Tuning a nanobody against a TusA family sulfurtransferase

The target is a small sulfurtransferase of the TusA family, from a Candidatus Bathyarchaeota archaeon. The nanobody is modelled against a site made of one loop and two helices.

Target sequence: MDRLILDARGKMCPWPVLLTSEKLKTIDSGALIEVIVDYPPAKENVVRFAEMKGHVVVDVKEENGQWRIIIKKS

Starting nanobody: QVQLVESGGGLVQAGGSLRLSCAASERIDSIDGMGWFRQAPGKEREFVAAIIIRDGTTDYADSVKGRFTISRDNNKNTISLQMNSLKPEDTAVYYCAAVSIKNYGGRDDFFFHWGQGTQVTVSS

Computed backbone of the complex, before any changes:
């Protein structure tokens, strides 16, 4: 199961959202990306952004102060 | 509506320096983040450097750390990117970006703005 990974650790708001937006432009509908953040407001902003754009947040996994956000591009 | 205009690109030999500027059409203290991205031919646009406008916090791509410095000029509504020790792999179109997050009734809206780009070419 290959999915594109966007490593946005170390990035504070608003940058993870812009990076997510740009990476999503590079994939086809139905494909998955995994966005990794380590800043709680960034996690919330990425999730909200994906949902506002009509994508599906399939999962959000928390490990060691990091979040892996799995987004399916609609 | 924010408009961004880049300047300062050009041709330079490896090891040289350039300074890019980005002017915003409105005061940048209403913008949450500004930064620089670049795109080489046949490649995806990639992050280079960013500054959080309110507190001046900076961030850099690993490939440019120690060589590039982003700064903000509060009086001119501009950000700048000082690029030192340039390498041929830094050759790209450099884009200024601005991001604002506006909260309306507990819901965030996201506003992205891009400049038209300025070419940086580093010859060996």
């Amino acid at each position: 199961m290959d999915r594109l990974i966007l490593d946005a650790r170390g990035k504070m708001c608003p940058w993870p959202v812009l990076l997510t937006s740009e990476k999503l432009k590079t994939i086809d509908s139905g494909a998955l990306i995994e966005v990794i953040v380590d800043y709680p407001p960034a996690k919330e902003n990425v999730v909200r952004f994906a949902e506002m754009k009509g994508h599906v947040v399939v999962d959000v996994k928390e490990e060691n102060g990091q979040w892996r956000i799995i987004i399916k591009k609609s | 509506q924010v408009q961004l205009v880049e300047s300062g690109g050009g041709l330079v030999q490896a090891g040289g320096s350039l300074r890019l500027s980005c002017a915003a059409s409105e005061r940048i203290d209403s913008i949450d983040g500004m930064g620089w991205f670049r795109q080489a031919p046949g490649k995806e646009r990639e992050f280079v450097a960013a500054i959080i406008i309110r507190d001046g916090t900076t961030d850099y791509a690993d490939s440019v750390k120690g060589r590039f410095t982003i700064s903000r000029d509060n009086n001119k509504n501009t950000i700048s990117l000082q690029m030192n020790s340039l390498k041929p792999e830094d050759t790209a179109v450099y884009y200024c970006a601005a991001v604002s997050i506006k909260n309306y009734g507990g819901r965030d809206d996201f506003f992205f703005h891009w400049g038209q780009g300025t070419q940086v070419t580093v010859s060996s």

On the target, the loop runs from G10 to P14. The first helix presents W15, V17, L18 and L19, then more polar residues, and the second adds N45, R48, F49 and M52. Residues are numbered sequentially along each chain, not by an antibody scheme.

All structures and binding effects here come from computation, not from experiment. Each mutant is built on the best design so far, called the reference, and compared with it.

(1) G33A, in CDR1, is computed to be unfavorable. The glycine only grazes target P14 and W15, whereas alanine rests against both. However, binder D32 loses target P14 and binder V99 loses target L18, which suggests that even an added methyl group disturbs the surrounding fit. The starting design remains the reference.

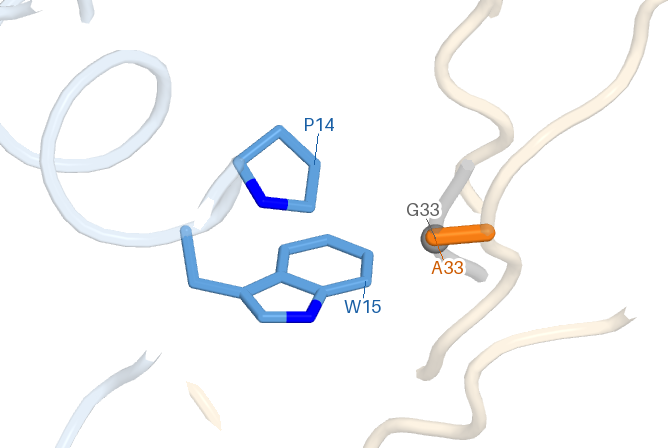
G33A beside target P14 and W15, with the old side chain in gray, the new one in orange and target residues in blue. Here and below, any dashes link polar atoms that lie close in one sampled model; the discussion ignores those that don't recur across predictions.

(2) V99A, in CDR3, is predicted to stabilize the complex. Valine touches target P14, W15 and L18, while alanine reaches only P14. Binder I101 gains target V17 and N45, although binder I52 and F110 give up M12 and N45, respectively. The smaller side chain may let CDR3 settle more comfortably. This mutant becomes the reference.

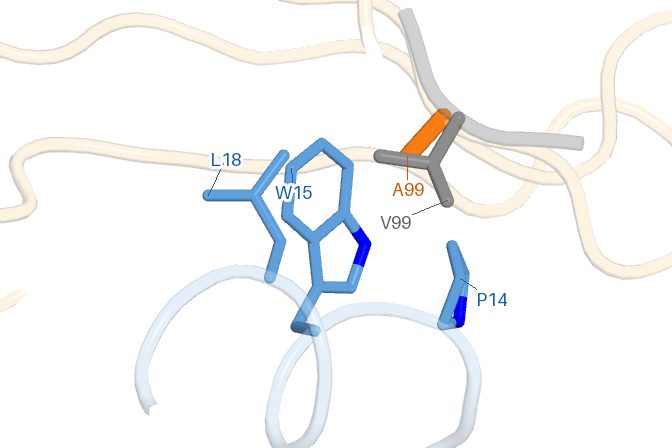
V99A with target P14, W15 and L18.

(3) A50V, in CDR2, is computed to be about neutral. Both side chains lie against target W15, and framework residue F37 loses its own contact with that tryptophan. The extra hydrophobic bulk brings no apparent benefit and is not kept.

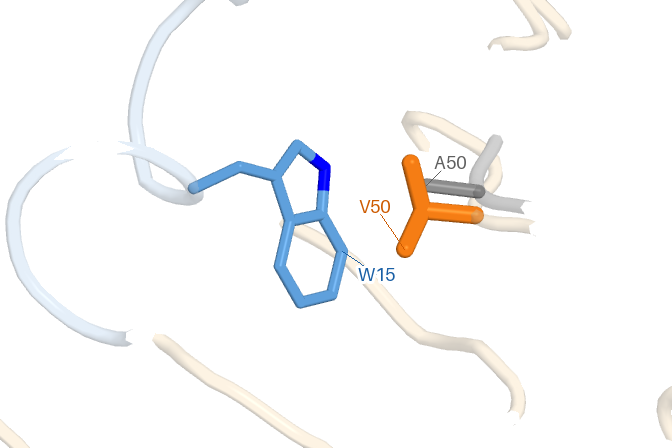
A50V next to target W15.

(4) With G35F, in CDR1, the nanobody is expected to be a much weaker binder. The glycine lies just within reach of target W15, and the mutant has no reliably modelled binding position. A phenyl ring probably cannot fit in that space.

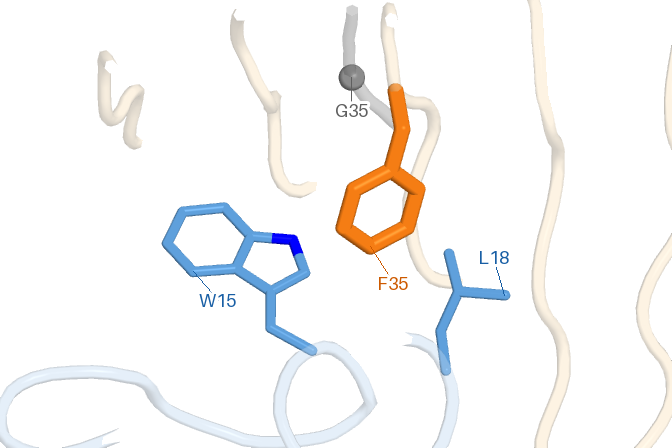
G35F with target W15 and L18.

(5) I101Y, in CDR3, is predicted to destabilize the complex greatly. Isoleucine nestles against target P14, V17 and N45, but tyrosine merely brushes N45. A compact, branched aliphatic group seems to match this surface better than a long, flat ring.

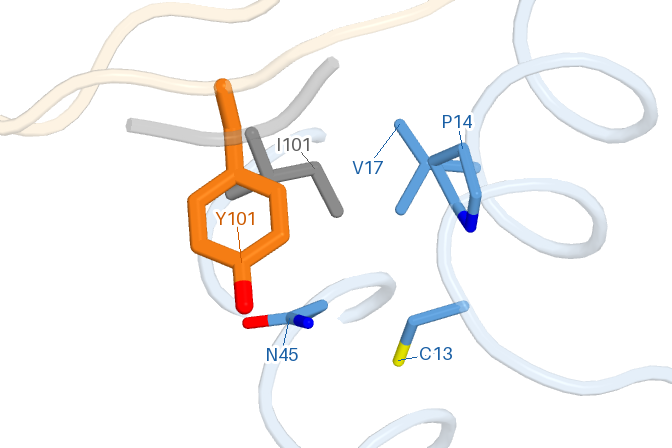
I101Y with target C13, P14, V17 and N45.

(6) A50G is computed to be favorable. Removing the methyl group leaves position 50 hardly in contact with target W15, which now meets binder F47 in place of F37. Binder F110 also gains target R48. The benefit may come from this rearrangement around the tryptophan. A50G joins V99A in the reference.

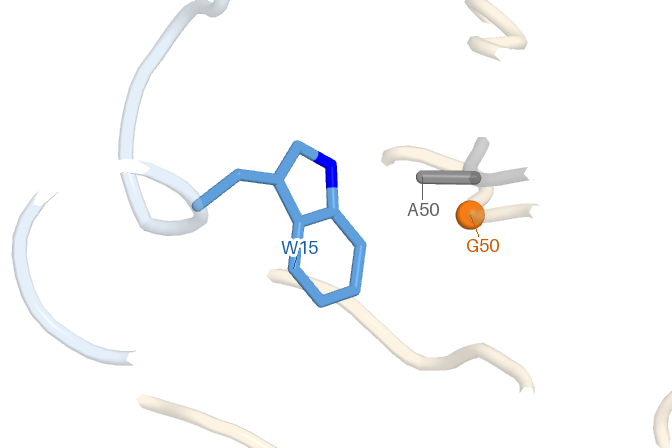
A50G next to target W15.

(7) G35N is expected to give a much weaker binder. Asparagine lies against target W15, which glycine only skims. More contact is not always better: the amide may crowd the ring, or be buried without the hydrogen bond partners it needs.

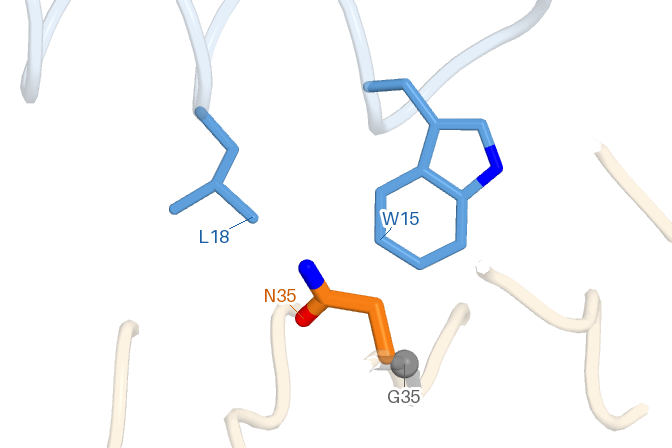
G35N with target W15 and L18.

(8) D59Y, in CDR2, is predicted to stabilize the complex. Aspartate forms a salt bridge with target K11; tyrosine instead lies along K11 and W15 and hydrogen bonds to the backbone of M12. Binder F37 gains target W15 and E22, while the salt bridge from binder E44 to target K23 is lost. Aromatic packing and a backbone hydrogen bond apparently outweigh the charge pairs. D59Y is carried forward.

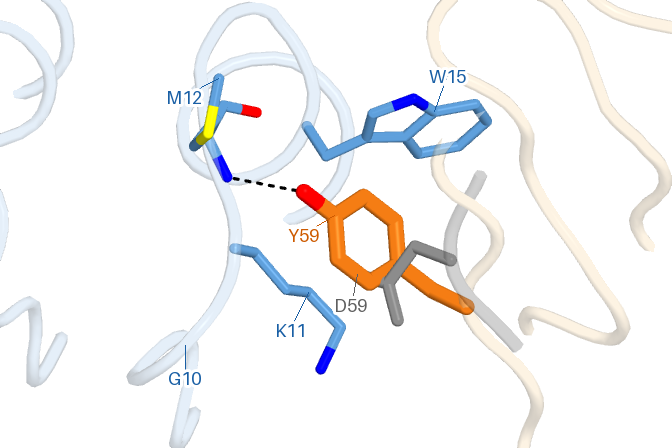
D59Y with target G10, K11, M12 and W15.

(9) G33Y is computed to be strongly unfavorable. Where glycine made only glancing contact, tyrosine presses on target C13, P14 and W15, and the nanobody shifts. Salt bridges form to target K23 and K53, but binder D32, F37 and E44 lose packing contacts. As with alanine, a side chain here seems to displace its neighbors.

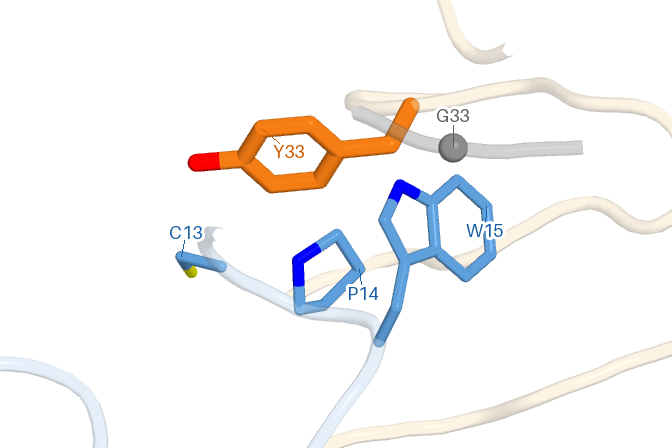
G33Y with target C13, P14 and W15.

(10) The CDR2 mutant I52F is expected to be a far weaker binder. In the current reference, isoleucine sits against target W15; phenylalanine meets M12 and C13 instead. Binder A99 and R107, which by now touch target L18 and R48 respectively, lose those contacts. The ring seems to trade useful packing for a poorer overall fit.

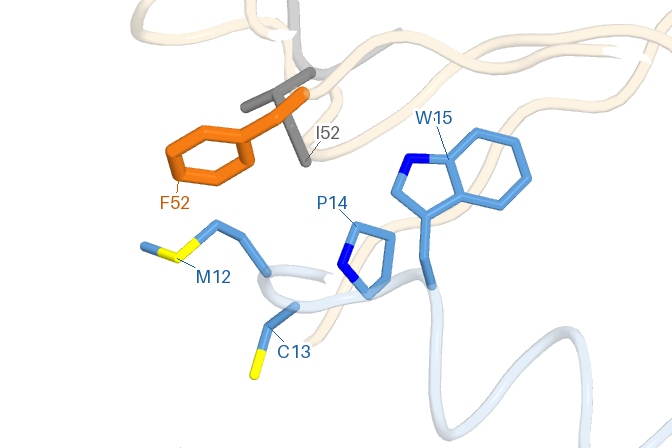
I52F with target M12, C13, P14 and W15.

(11) R107K, in CDR3, leaves the predicted stability about the same. Arginine touches target R48, bringing like charges close together. Lysine keeps the contact without that close approach of charges, so the repulsion probably costs little. The reference keeps R107.

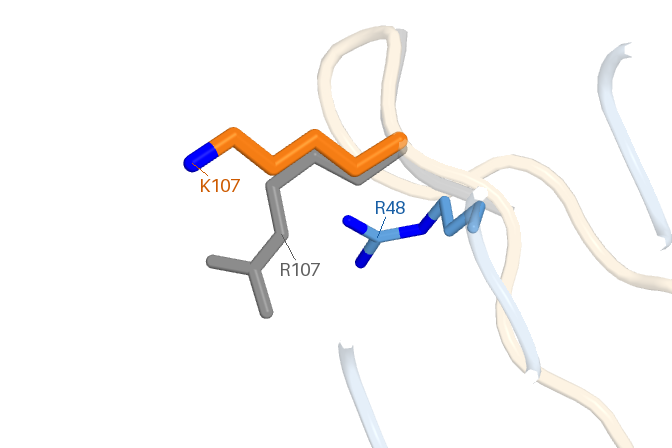
R107K next to target R48.

(12) Y59W is predicted to destabilize the complex severely. Tryptophan still contacts target K11 and W15 and adds packing against M12, but its hydrogen bond goes to the backbone of G10 instead of M12. Binder A99 loses target L18, and binder D108 loses a backbone hydrogen bond with target R48. The larger ring and relocated donor may seat the nanobody less well.

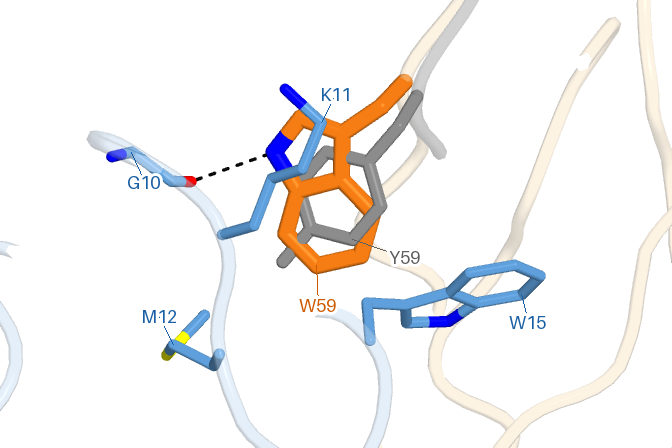
Y59W with target G10, K11, M12 and W15.

(13) R107E is computed to be roughly neutral. Glutamate stays against target R48 and replaces the like-charge pairing with a salt bridge. That looks attractive, but the cost of stripping water from the charges may cancel the gain. The substitution is not adopted.

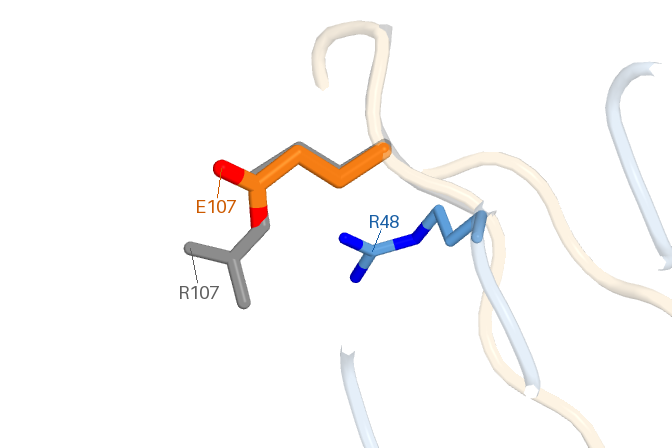
R107E next to target R48.

(14) A99W is expected to make a much weaker binder. Alanine fits against target P14 and L18, whereas tryptophan yields no trustworthy model of the complex. Together with the preference for alanine over valine, this points to a tight space.

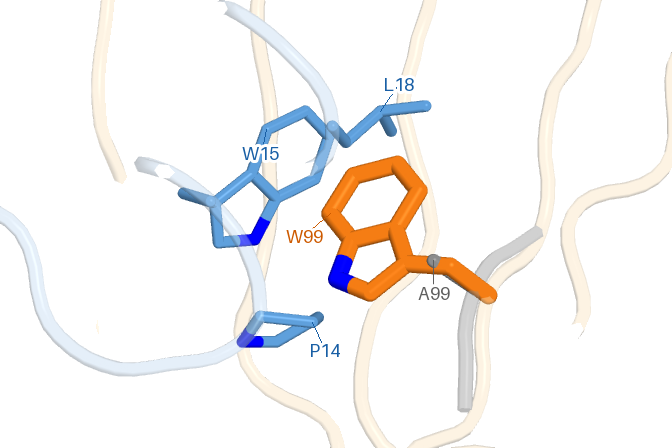
A99W laid onto the earlier design's pose, with target P14, W15 and L18.

(15) F110E, in CDR3, is computed to be highly unfavorable. Phenylalanine spans target V17, N45, R48, F49 and M52, while glutamate makes no lasting contact. Binder F111 picks up F49 and binder D108 pairs with target K53, without making up the loss. A charged group is presumably ill suited to this largely hydrophobic patch.

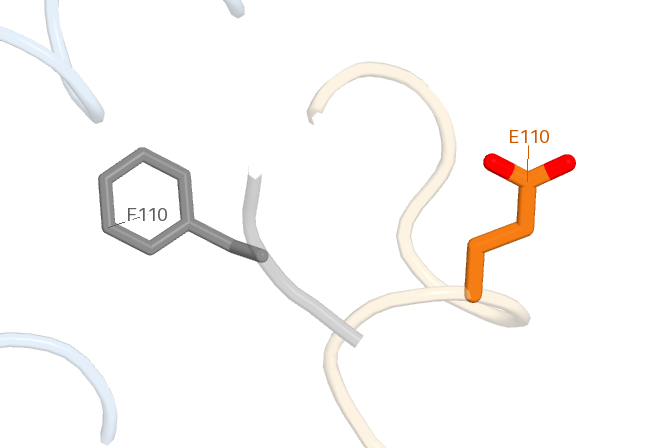
F110E with the old binder laid onto the new pose and no target residue near enough to draw.

(16) F110G is predicted to destabilize the complex sharply. Glycine keeps none of the ring's contacts, and a new one between binder Y104 and target N45 does not compensate. Since no charge is introduced this time, losing the ring appears to be damaging in itself.

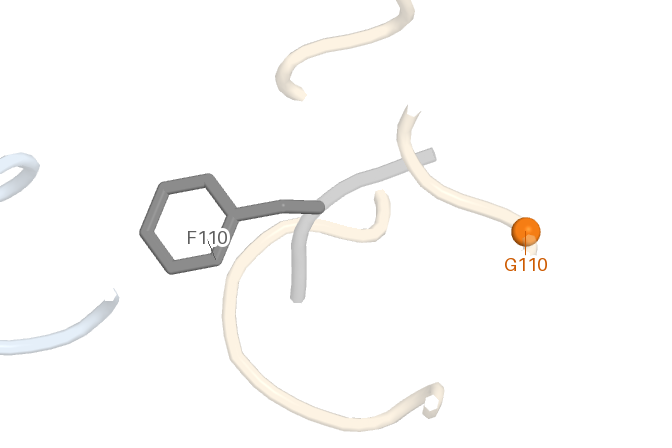
F110G with the old binder overlaid on the new pose and no target residue within drawing range.

(17) Y59F is expected to be a weaker binder. Phenylalanine preserves the packing on target K11 and W15 but cannot hydrogen bond to the M12 backbone. Some CDR3 contacts with target L18 and R48 also disappear. Only the hydroxyl has been removed, so it likely supplies part of tyrosine's advantage.

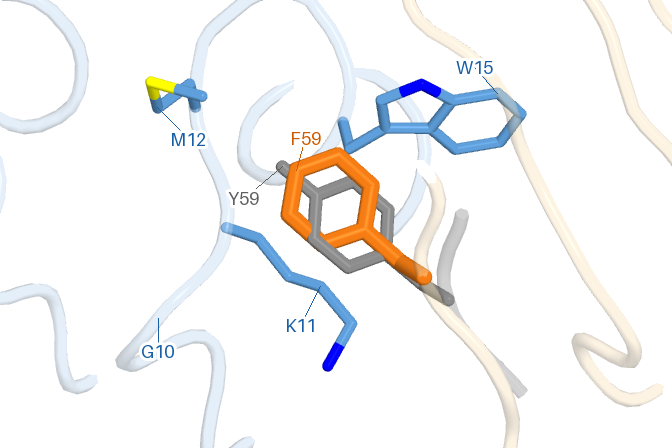
Y59F with target G10, K11, M12 and W15.

(18) G50R is computed to be very unfavorable. Glycine sits at the edge of target W15, and with arginine the nanobody cannot be placed with any certainty. Alanine and valine are accommodated here, but a long, charged side chain probably is not.

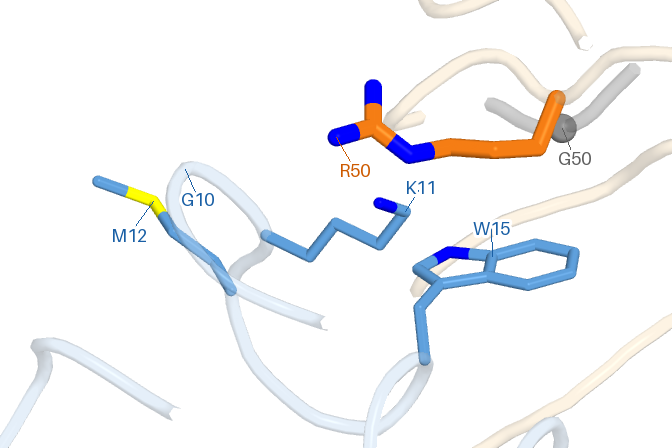
G50R with target G10, K11, M12 and W15.

(19) G35W is predicted to destabilize the complex. The nanobody adopts a different pose, in which position 35 leaves target W15 for target P40, P41 and E44. The penalty is milder than for phenylalanine or asparagine, but it belongs to another arrangement and is no evidence that tryptophan fits the original one.

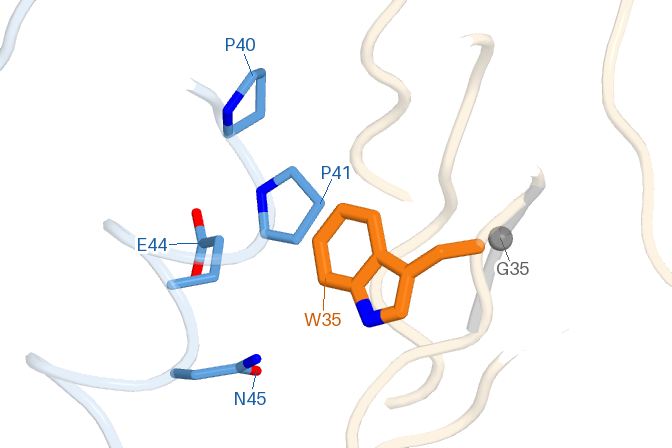
G35W with the old binder laid onto the new pose, beside target P40, P41, E44 and N45.

The best design overall is A50G/D59Y/V99A. It is expected to be a much stronger binder than the starting nanobody, and its interface is modelled with confidence.

Final nanobody: QVQLVESGGGLVQAGGSLRLSCAASERIDSIDGMGWFRQAPGKEREFVAGIIIRDGTTYYADSVKGRFTISRDNNKNTISLQMNSLKPEDTAVYYCAAASIKNYGGRDDFFFHWGQGTQVTVSS

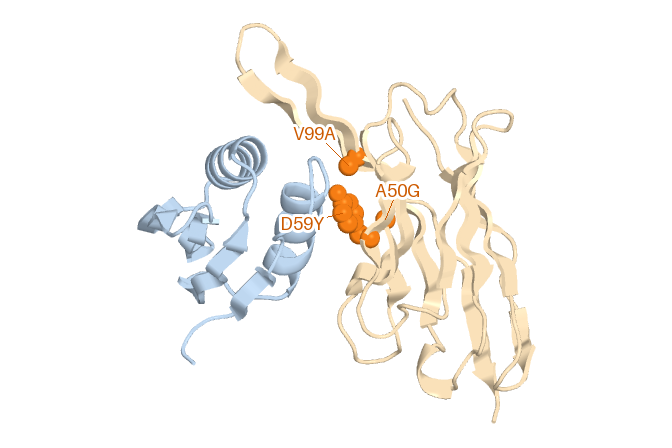
The final complex, with the target in pale blue, the binder in pale orange and side chains that differ from the start as orange spheres.

The predictions favor a binder that leaves room for target P14 and W15. That means glycine at binder positions 33, 35 and 50, and alanine at 99. Around this space, isoleucine is preferred to the aromatic residues tried at 52 and 101. Binder F37, F47 and F112 add hydrophobic packing along the first helix, though their importance is not tested by substitution.

Two aromatic binder residues appear to anchor the interface. Position 59 favors tyrosine, whose ring covers target K11 and W15 while its hydroxyl reaches the M12 backbone. Position 110 favors keeping phenylalanine against target V17, F49 and M52. Charge at binder position 107 makes little predicted difference, even when it creates a salt bridge. The changes to avoid, by these predictions, are those that crowd target P14 and W15, remove the ring at 110, or delete or redirect the hydrogen bond from 59.